Mutating a nanobody against mouse cystatin-D

The target is mouse cystatin-D: KQVVLGGVEPADPKDKEVQKVVKFAVRTYNDMDNDLYLSKPIRLMSASQQVVAGKNYYLKIELGRTTCTKTESNLVDCPFNEQPDQQKRVICNFQINVAPWLNKMSMTNFNCYNF

The starting binder is a nanobody of 126 residues: EVQLVESGGGVVQPGGSLRLSCAASGFTSDYSGSYWYRQAAGIERELIASINRGGSTSYVDSVKGRFTISRDNSENTMYLQMNSLRAEDTGLYYCARRVIPMENGAIPGKGATDYWGQGTLVTVSS

Predicted structure:
Amino acid sequence: KQVVLGGVEPADPKDKEVQKVVKFAVRTYNDMDNDLYLSKPIRLMSASQQVVAGKNYYLKIELGRTTCTKTESNLVDCPFNEQPDQQKRVICNFQINVAPWLNKMSMTNFNCYNF
Amino acid sequence: EVQLVESGGGVVQPGGSLRLSCAASGFTSDYSGSYWYRQAAGIERELIASINRGGSTSYVDSVKGRFTISRDNSENTMYLQMNSLRAEDTGLYYCARRVIPMENGAIPGKGATDYWGQGTLVTVSS
């Protein structure tokens, strides 16, 4: 069994870096997603971190479609769409590397599914 | 280098139909999706329809059932079929493609780049 230096450990959802990584994940999701409506997090289901060259974050986030369409603007405060035929919810697993010496975040893996 | 050119706009009566075309050239890299936007006078540009590489489509409620986005086999031309047009559909219609850069198999923090056409005018006159 191979042990990675800085094993995978829970990440505190209230930590400011974790919050920044969550915002990055959501923004990147909206950039990649072909839906016309912005999605926002319903909840952060789990968060883990690992010291590597920098830090890896492993996030599981439930996202819901809002009533707002995507624009070239950043996210605005938009309520979730509650109409049954317009509702869309996904659960996504994100892997994000933070390289602080480069002031860089990058999404290195993701997988999303309905429910 | 990359270019999107819209065509097919014009003047039509309410209840009429128009088909917009968006010819793409110079795109050699993969893209995540193609989009139609519209802009009425005094209003910010609005996303109205999208199609991804796999052909999955999405529409805003105001056009759903009336507008259909499609593309040809080569994916060099995208279309917007607009039926049952209303006065509120009047505006400048833009096509766009979203390219997400990749670095060593990862999506960097700078995010996607959108490429835009010049727009084609649709007027629905009463």

The site includes a target helix bearing Phe24, Arg27, Thr28, Asp31 and Met32, the following loop from Asp33 to Leu36, and a strand from Lys104 to Thr108. Target loop residues Lys70, Glu72, Ser73 and Gln86 complete it. Every effect on binding given here, like every structure, comes from computation rather than experiment.

Each step mutates the parent, meaning the best binder so far. Numbering is sequential along each chain and follows no antibody scheme.

Step 1. P108T changes CDR3 of the starting binder, which has no reliable pose from which to read contacts. Is binding gained or reduced?

Result: Gained, by prediction, and this becomes the parent. The binder now docks, although its Thr108 only grazes target Phe24, Lys104, Met105 and Ser106. Such light contacts do not explain the gain.

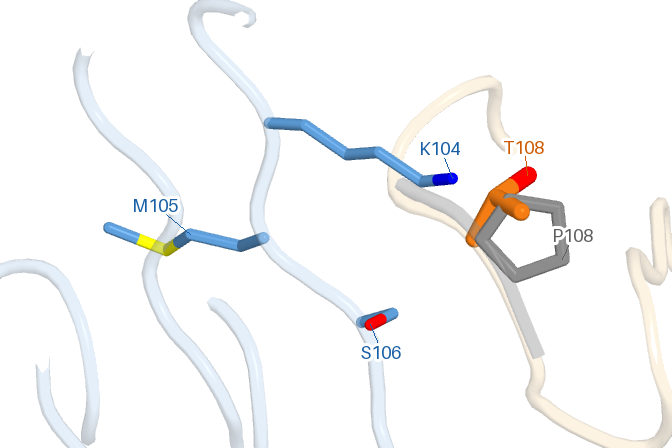
P108T beside target Lys104, Met105 and Ser106, with the old side chain gray, the new one orange and target residues blue. These views use one predicted model apiece and draw its polar contacts as dashes; the text goes by what most predictions agree on, which may be fewer bonds.

Step 2. The backbone of binder Ser34, in CDR1, hydrogen-bonds to target Asn34, and that of Gly109, in CDR3, to target Arg27 and Met105. Is S34Q with G109V a good or bad idea?

Result: Bad; predicted binding drops. No dependable pose remains. Larger side chains may disturb those backbone bonds, but either mutation could be responsible.

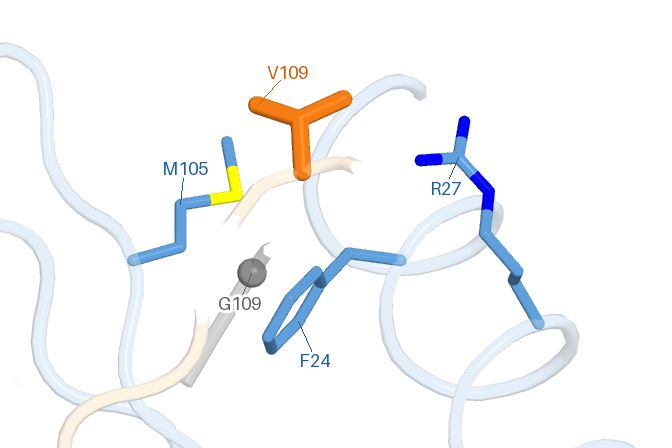
G109V beside target Phe24, Arg27 and Met105.

Step 3. Binder Arg98, in CDR3, rests against target Asp31, close to the like charge of target Lys70. Should the R98K variant bind worse than the parent?

Result: No, it is predicted to bind about the same, so the parent stays. Lysine keeps the Asp31 contact and avoids Lys70, while binder Asp61 loses its hydrogen bond to target Gln86.

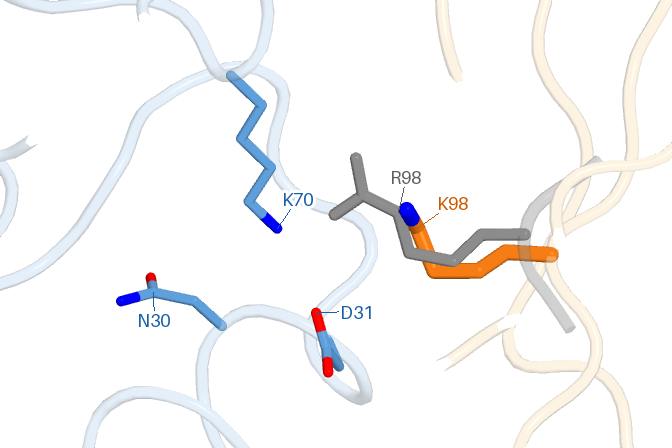
R98K beside target Asn30, Asp31 and Lys70.

Step 4. R98K, T108P and G109A alter the contact with target Asp31, the light touch on the strand and the glycine bonded to target Arg27 and Met105. Do we lose affinity?

Result: No, modelled affinity is kept, as is the parent. Binder Ala109 retains both backbone bonds and meets target Phe24 and Met105. Losses elsewhere, including binder Glu103's salt bridge to target Lys104, may offset that packing.

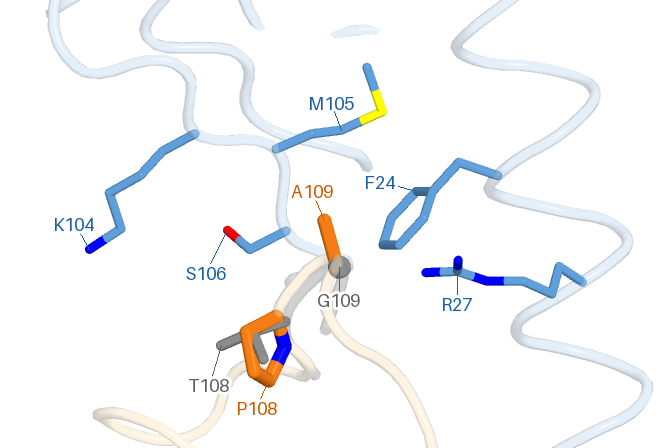
G109A and T108P beside target Phe24, Arg27 and Lys104 to Ser106.

Step 5. S34A removes the hydroxyl from the serine whose backbone bonds to target Asn34. Is binding gained or reduced?

Result: Neither; computed binding is about unchanged, and the parent stays. Alanine makes no lasting target contact, suggesting that this bond is dispensable.

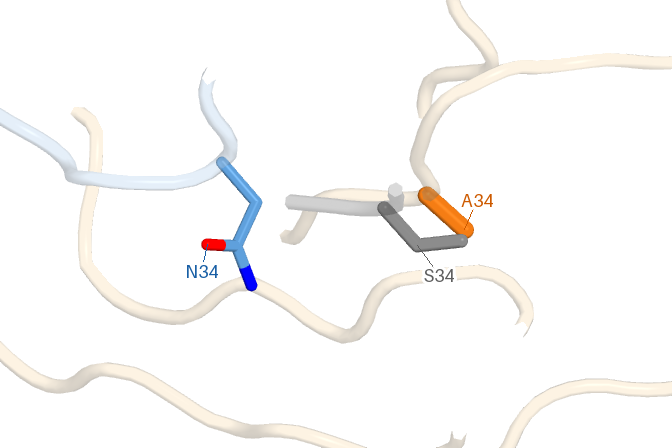
S34A beside target Asn34.

Step 6. T108W puts a large aromatic ring where threonine brushes target Phe24 and the strand. Good idea or bad?

Result: Neither, really. Predicted binding holds steady, and the parent remains. Tryptophan lies against target Lys104, but binder Glu103 loses its salt bridge to that lysine, perhaps an even trade.

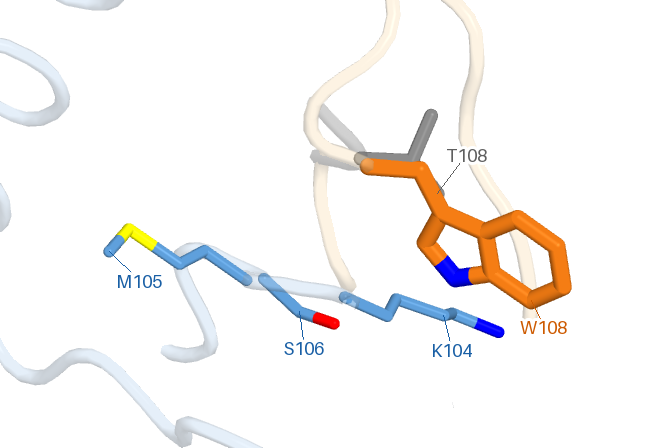
T108W beside target Lys104, Met105 and Ser106.

Step 7. T108I and G111V add hydrophobic bulk in CDR3, where Thr108 skims the target strand and Gly111 skims target Arg27 and Asp31. Should this variant bind worse?

Result: No, about the same is expected, and neither mutation is kept. Both side chains hardly reach the target, so they probably bury little extra surface.

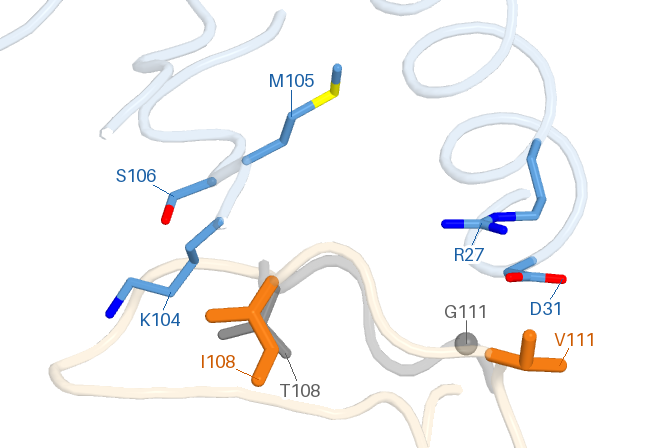
T108I and G111V beside target Arg27, Asp31 and Lys104 to Ser106.

Step 8. Binder Ser58, in CDR2, hydrogen-bonds to target Asp35, while Gly109 holds target Arg27 and Met105 through its backbone. If we make S58A and G109D, do we lose affinity?

Result: No, predicted affinity rises greatly, giving a new parent. Binder Ala58 nestles against target Leu36. Binder Asp109 keeps both backbone bonds, contacts target Phe24, Lys104 and Met105, and adds a hydrogen bond to the Met105 backbone. A short acidic side chain plausibly suits this positively charged neighborhood, though the two mutations' effects cannot be separated.

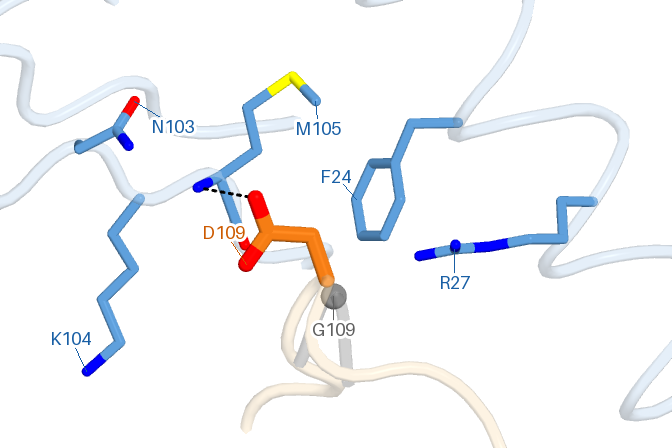
G109D beside target Phe24, Arg27, Lys104 and Met105.

Step 9. A58G removes the methyl group touching target Leu36, and D109M replaces the carboxylate bonded to target Met105. Is binding gained or reduced?

Result: Reduced, in the model, so the parent stands. Glycine scarcely reaches Leu36, and methionine keeps the packing but loses both hydrogen bonds to Met105. Either loss could matter.

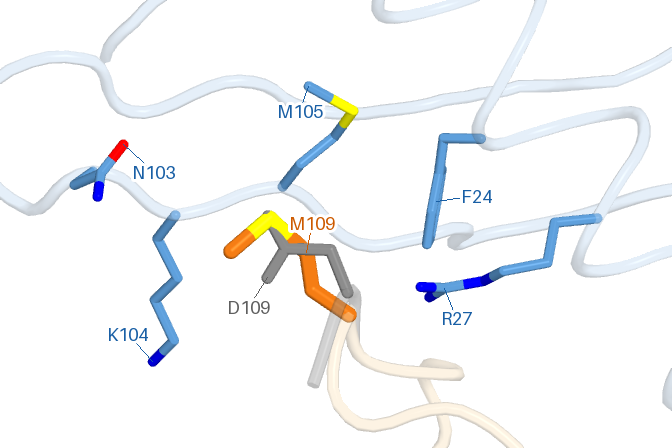
D109M beside target Phe24, Arg27, Lys104 and Met105.

Step 10. R98K returns, now in a parent carrying Ala58 and Asp109, whose Arg98 leans on target Asp31. Good idea or bad?

Result: Good; predicted affinity rises slightly, and Lys98 is carried forward. Lysine touches the same aspartate with the same charge, leaving the small gain unexplained.

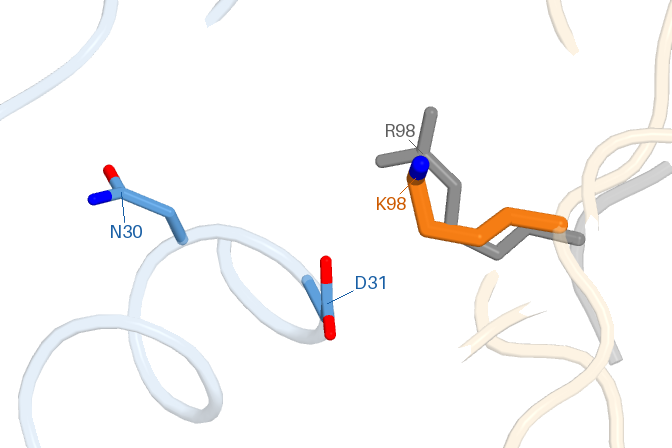
R98K beside target Asn30 and Asp31.

Step 11. In CDR3, Ile107 sits against target Thr28 and Met32 and pairs backbones with target Met107. Binder Asp109 holds target Phe24 and Met105, and binder Ala112 touches target Asp31. Should a variant with I107M, D109Y and A112Y bind worse?

Result: Yes, far worse by prediction, and it is dropped. The binder can no longer be placed with confidence. Two tyrosines may crowd the interface, but no single mutation can be blamed.

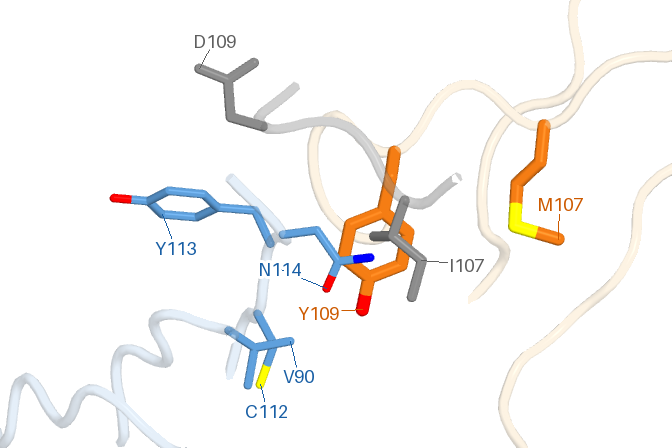
D109Y and I107M, with the old binder laid onto the new pose, beside target Val90, Cys112, Tyr113 and Asn114.

Step 12. Binder Ile100, in CDR3, covers target Asp31 and Met32. If we make I100R, do we lose affinity?

Result: Yes, computed affinity falls sharply, and Ile100 stays. Arginine forms a salt bridge with Asp31, but binder Lys98 and Ala112 lose their packing there. The long, charged side chain seems to displace its neighbors at a cost the bridge cannot repay.

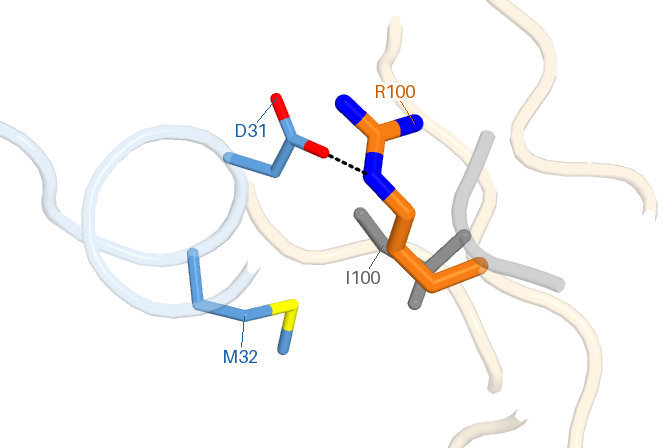
I100R beside target Asp31 and Met32.

Step 13. I107Q puts a polar amide where isoleucine meets target Thr28 and Met32. Is binding gained or reduced?

Result: Greatly reduced, by prediction, so Ile107 stays. Glutamine keeps those contacts and the backbone bond to target Met107, though binder Ser32 loses its hold on the helix. This patch probably needs a hydrophobic partner, since burying an amide means stripping away its water.

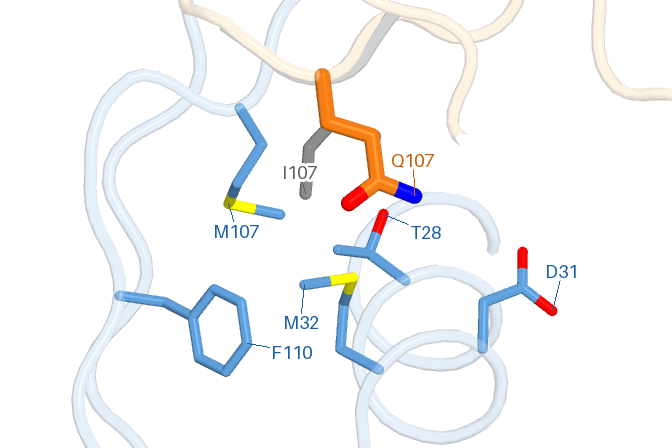
I107Q beside target Thr28, Met32, Met107 and Phe110.

Step 14. I107W enlarges the residue on target Thr28 and Met32, while D109S shortens the one on target Phe24 and Met105. Good idea or bad?

Result: Bad; modelled binding drops steeply, and both are discarded. Tryptophan leaves Thr28 and reaches target Met107 and Phe110, while serine lacks the side-chain bond to Met105. Poor fit and the missing bond may both contribute.

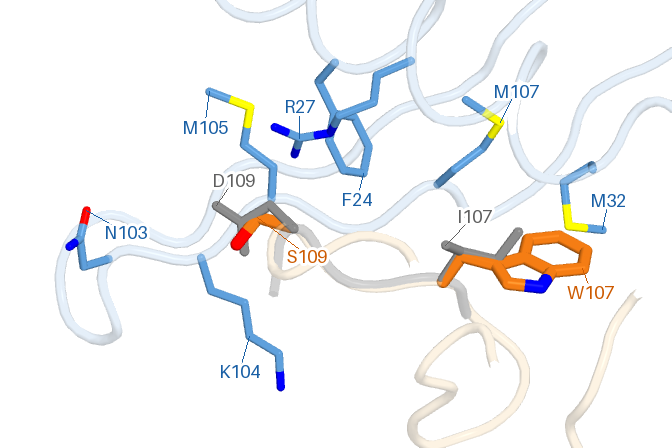
I107W and D109S beside target Phe24, Arg27, Met32, Met105 and Met107.

Step 15. In CDR3, Ala106 touches target Thr108, Asp109 bonds to target Met105, and Ala112 meets target Asp31. Should a variant with A106V, D109Y and A112G bind worse?

Result: Yes, it is expected to bind far worse, and the parent stays. No convincing pose emerges. Both variants with Tyr109 share this fate, which casts suspicion on it, although it never appears alone.

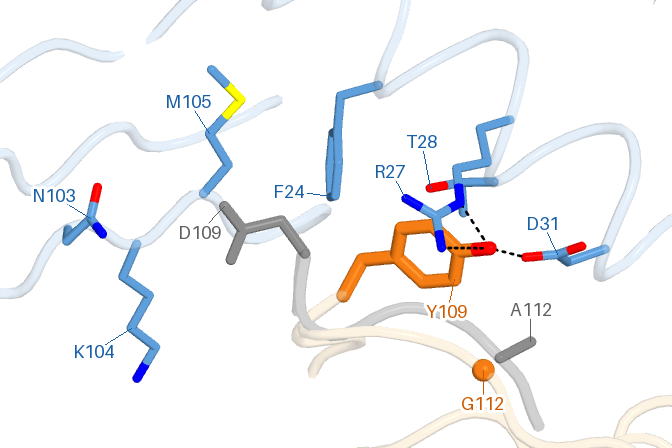
D109Y and A112G beside target Phe24, Arg27, Asp31 and Met105.

Step 16. Binder Lys98 contacts target Asp31, binder Ile100 covers target Asp31 and Met32, and binder Thr108 grazes the strand. If we make K98R, I100L and T108I, do we lose affinity?

Result: Yes, predicted affinity falls, and none is kept. New salt bridges join binder Arg98 to target Asp31 and binder Asp109 to target Arg27, but binder Ser32 loses its helix contacts. Earlier swaps at 98 and the earlier T108I mattered little, so leucine's different branching is a plausible but unproven cause.

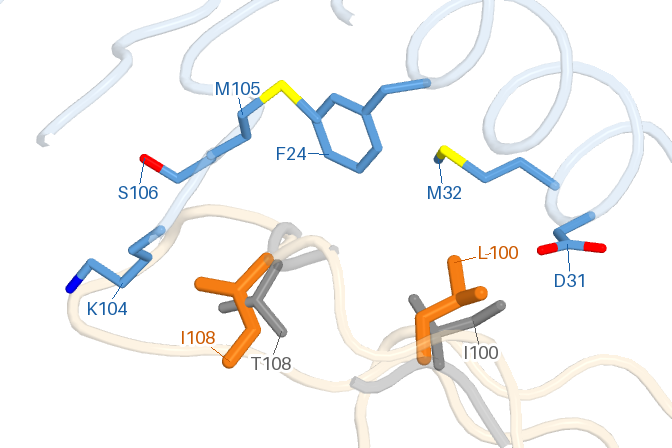
I100L and T108I beside target Phe24, Asp31, Met32 and Lys104 to Ser106.

Step 17. Binder Thr57, in CDR2, just brushes target Asn34. Is binding gained or reduced with T57S?

Result: Neither, by computation, and the parent stays. Serine touches Asn34 as lightly, so the missing methyl group apparently contributes little.

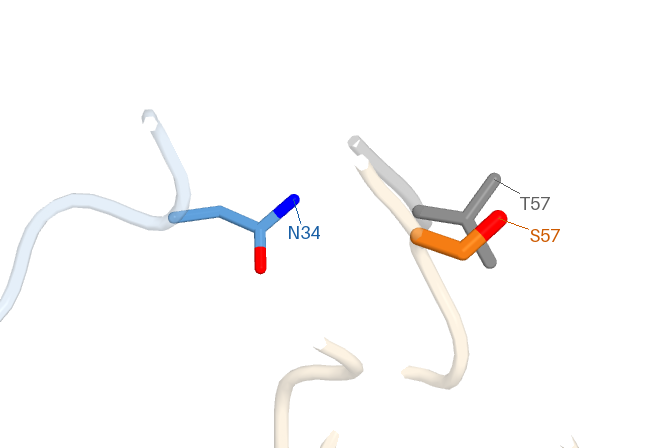
T57S beside target Asn34.

Step 18. Gly33 in CDR1 and Lys110 in CDR3 make no persistent target contact, and binder Thr108 skims the strand. Are G33V, T108P and K110V together a good or bad idea?

Result: Good; predicted affinity rises slightly, and all three are kept. Binder Val33 now presses on target Asn34, and binder Tyr31 takes over from Ser32 against target Met32. The binder's Pro108 touches lightly and its Val110 has no stable contact. The CDR1 packing may explain the gain, but no variant isolates it.

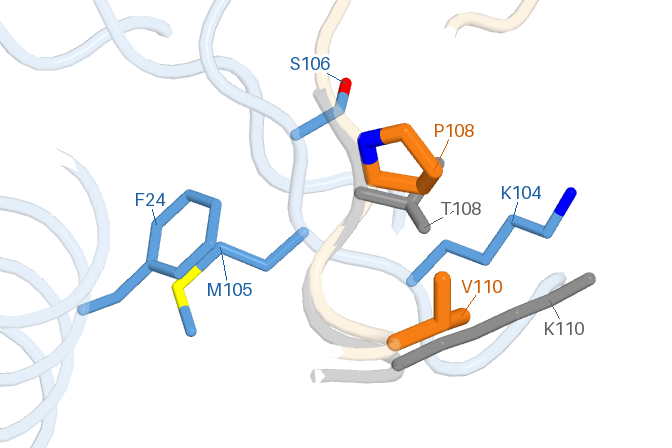
T108P and K110V beside target Phe24 and Lys104 to Ser106.

This is the best design overall, predicted to bind far better than the start. It carries G33V, S58A, R98K, G109D and K110V, with position 108 back to proline: EVQLVESGGGVVQPGGSLRLSCAASGFTSDYSVSYWYRQAAGIERELIASINRGGSTAYVDSVKGRFTISRDNSENTMYLQMNSLRAEDTGLYYCARKVIPMENGAIPDVGATDYWGQGTLVTVSS

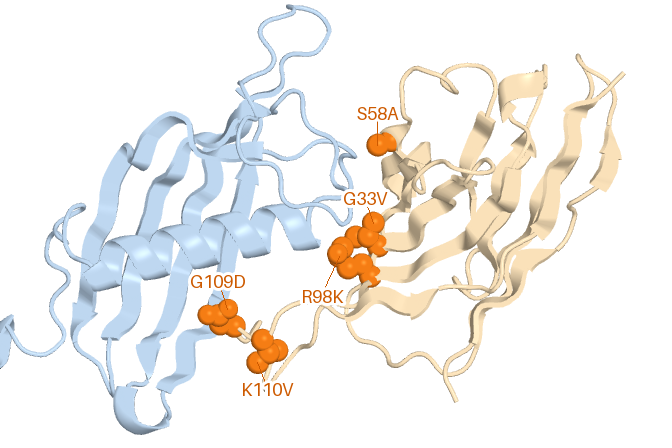
The final complex, with the target pale blue, the binder pale orange and side chains that differ from the start as orange spheres.

The predictions favor a CDR3 that spans the target's helix and strand, with binder positions 107 and 109 pairing backbones with target Met107 and Met105. They favor isoleucine at binder positions 100 and 107, around target Met32, and marginally lysine at 98, against target Asp31. At 109 they favor aspartate, which in the final model lies against target Phe24 and Met105 and forms a salt bridge with target Arg27. Its gain comes jointly with alanine at 58, against target Leu36.

Supporting these, binder Val33, Ser50, Asn52 and Ser56 surround target Asn34, and framework Leu47 and Val60 cover target Leu36. Binder Arg45 and Glu103 form salt bridges with target Glu72 and Lys104, respectively. Binder position 108 accepts varied side chains, and 57 accepts serine.

The predictions argue against arginine at 100 and glutamine at 107 and, less certainly, against leucine at 100, tryptophan at 107 and valine, methionine or tyrosine at 109. On this target they favor preserving close hydrophobic packing over adding a salt bridge that disturbs its neighbors.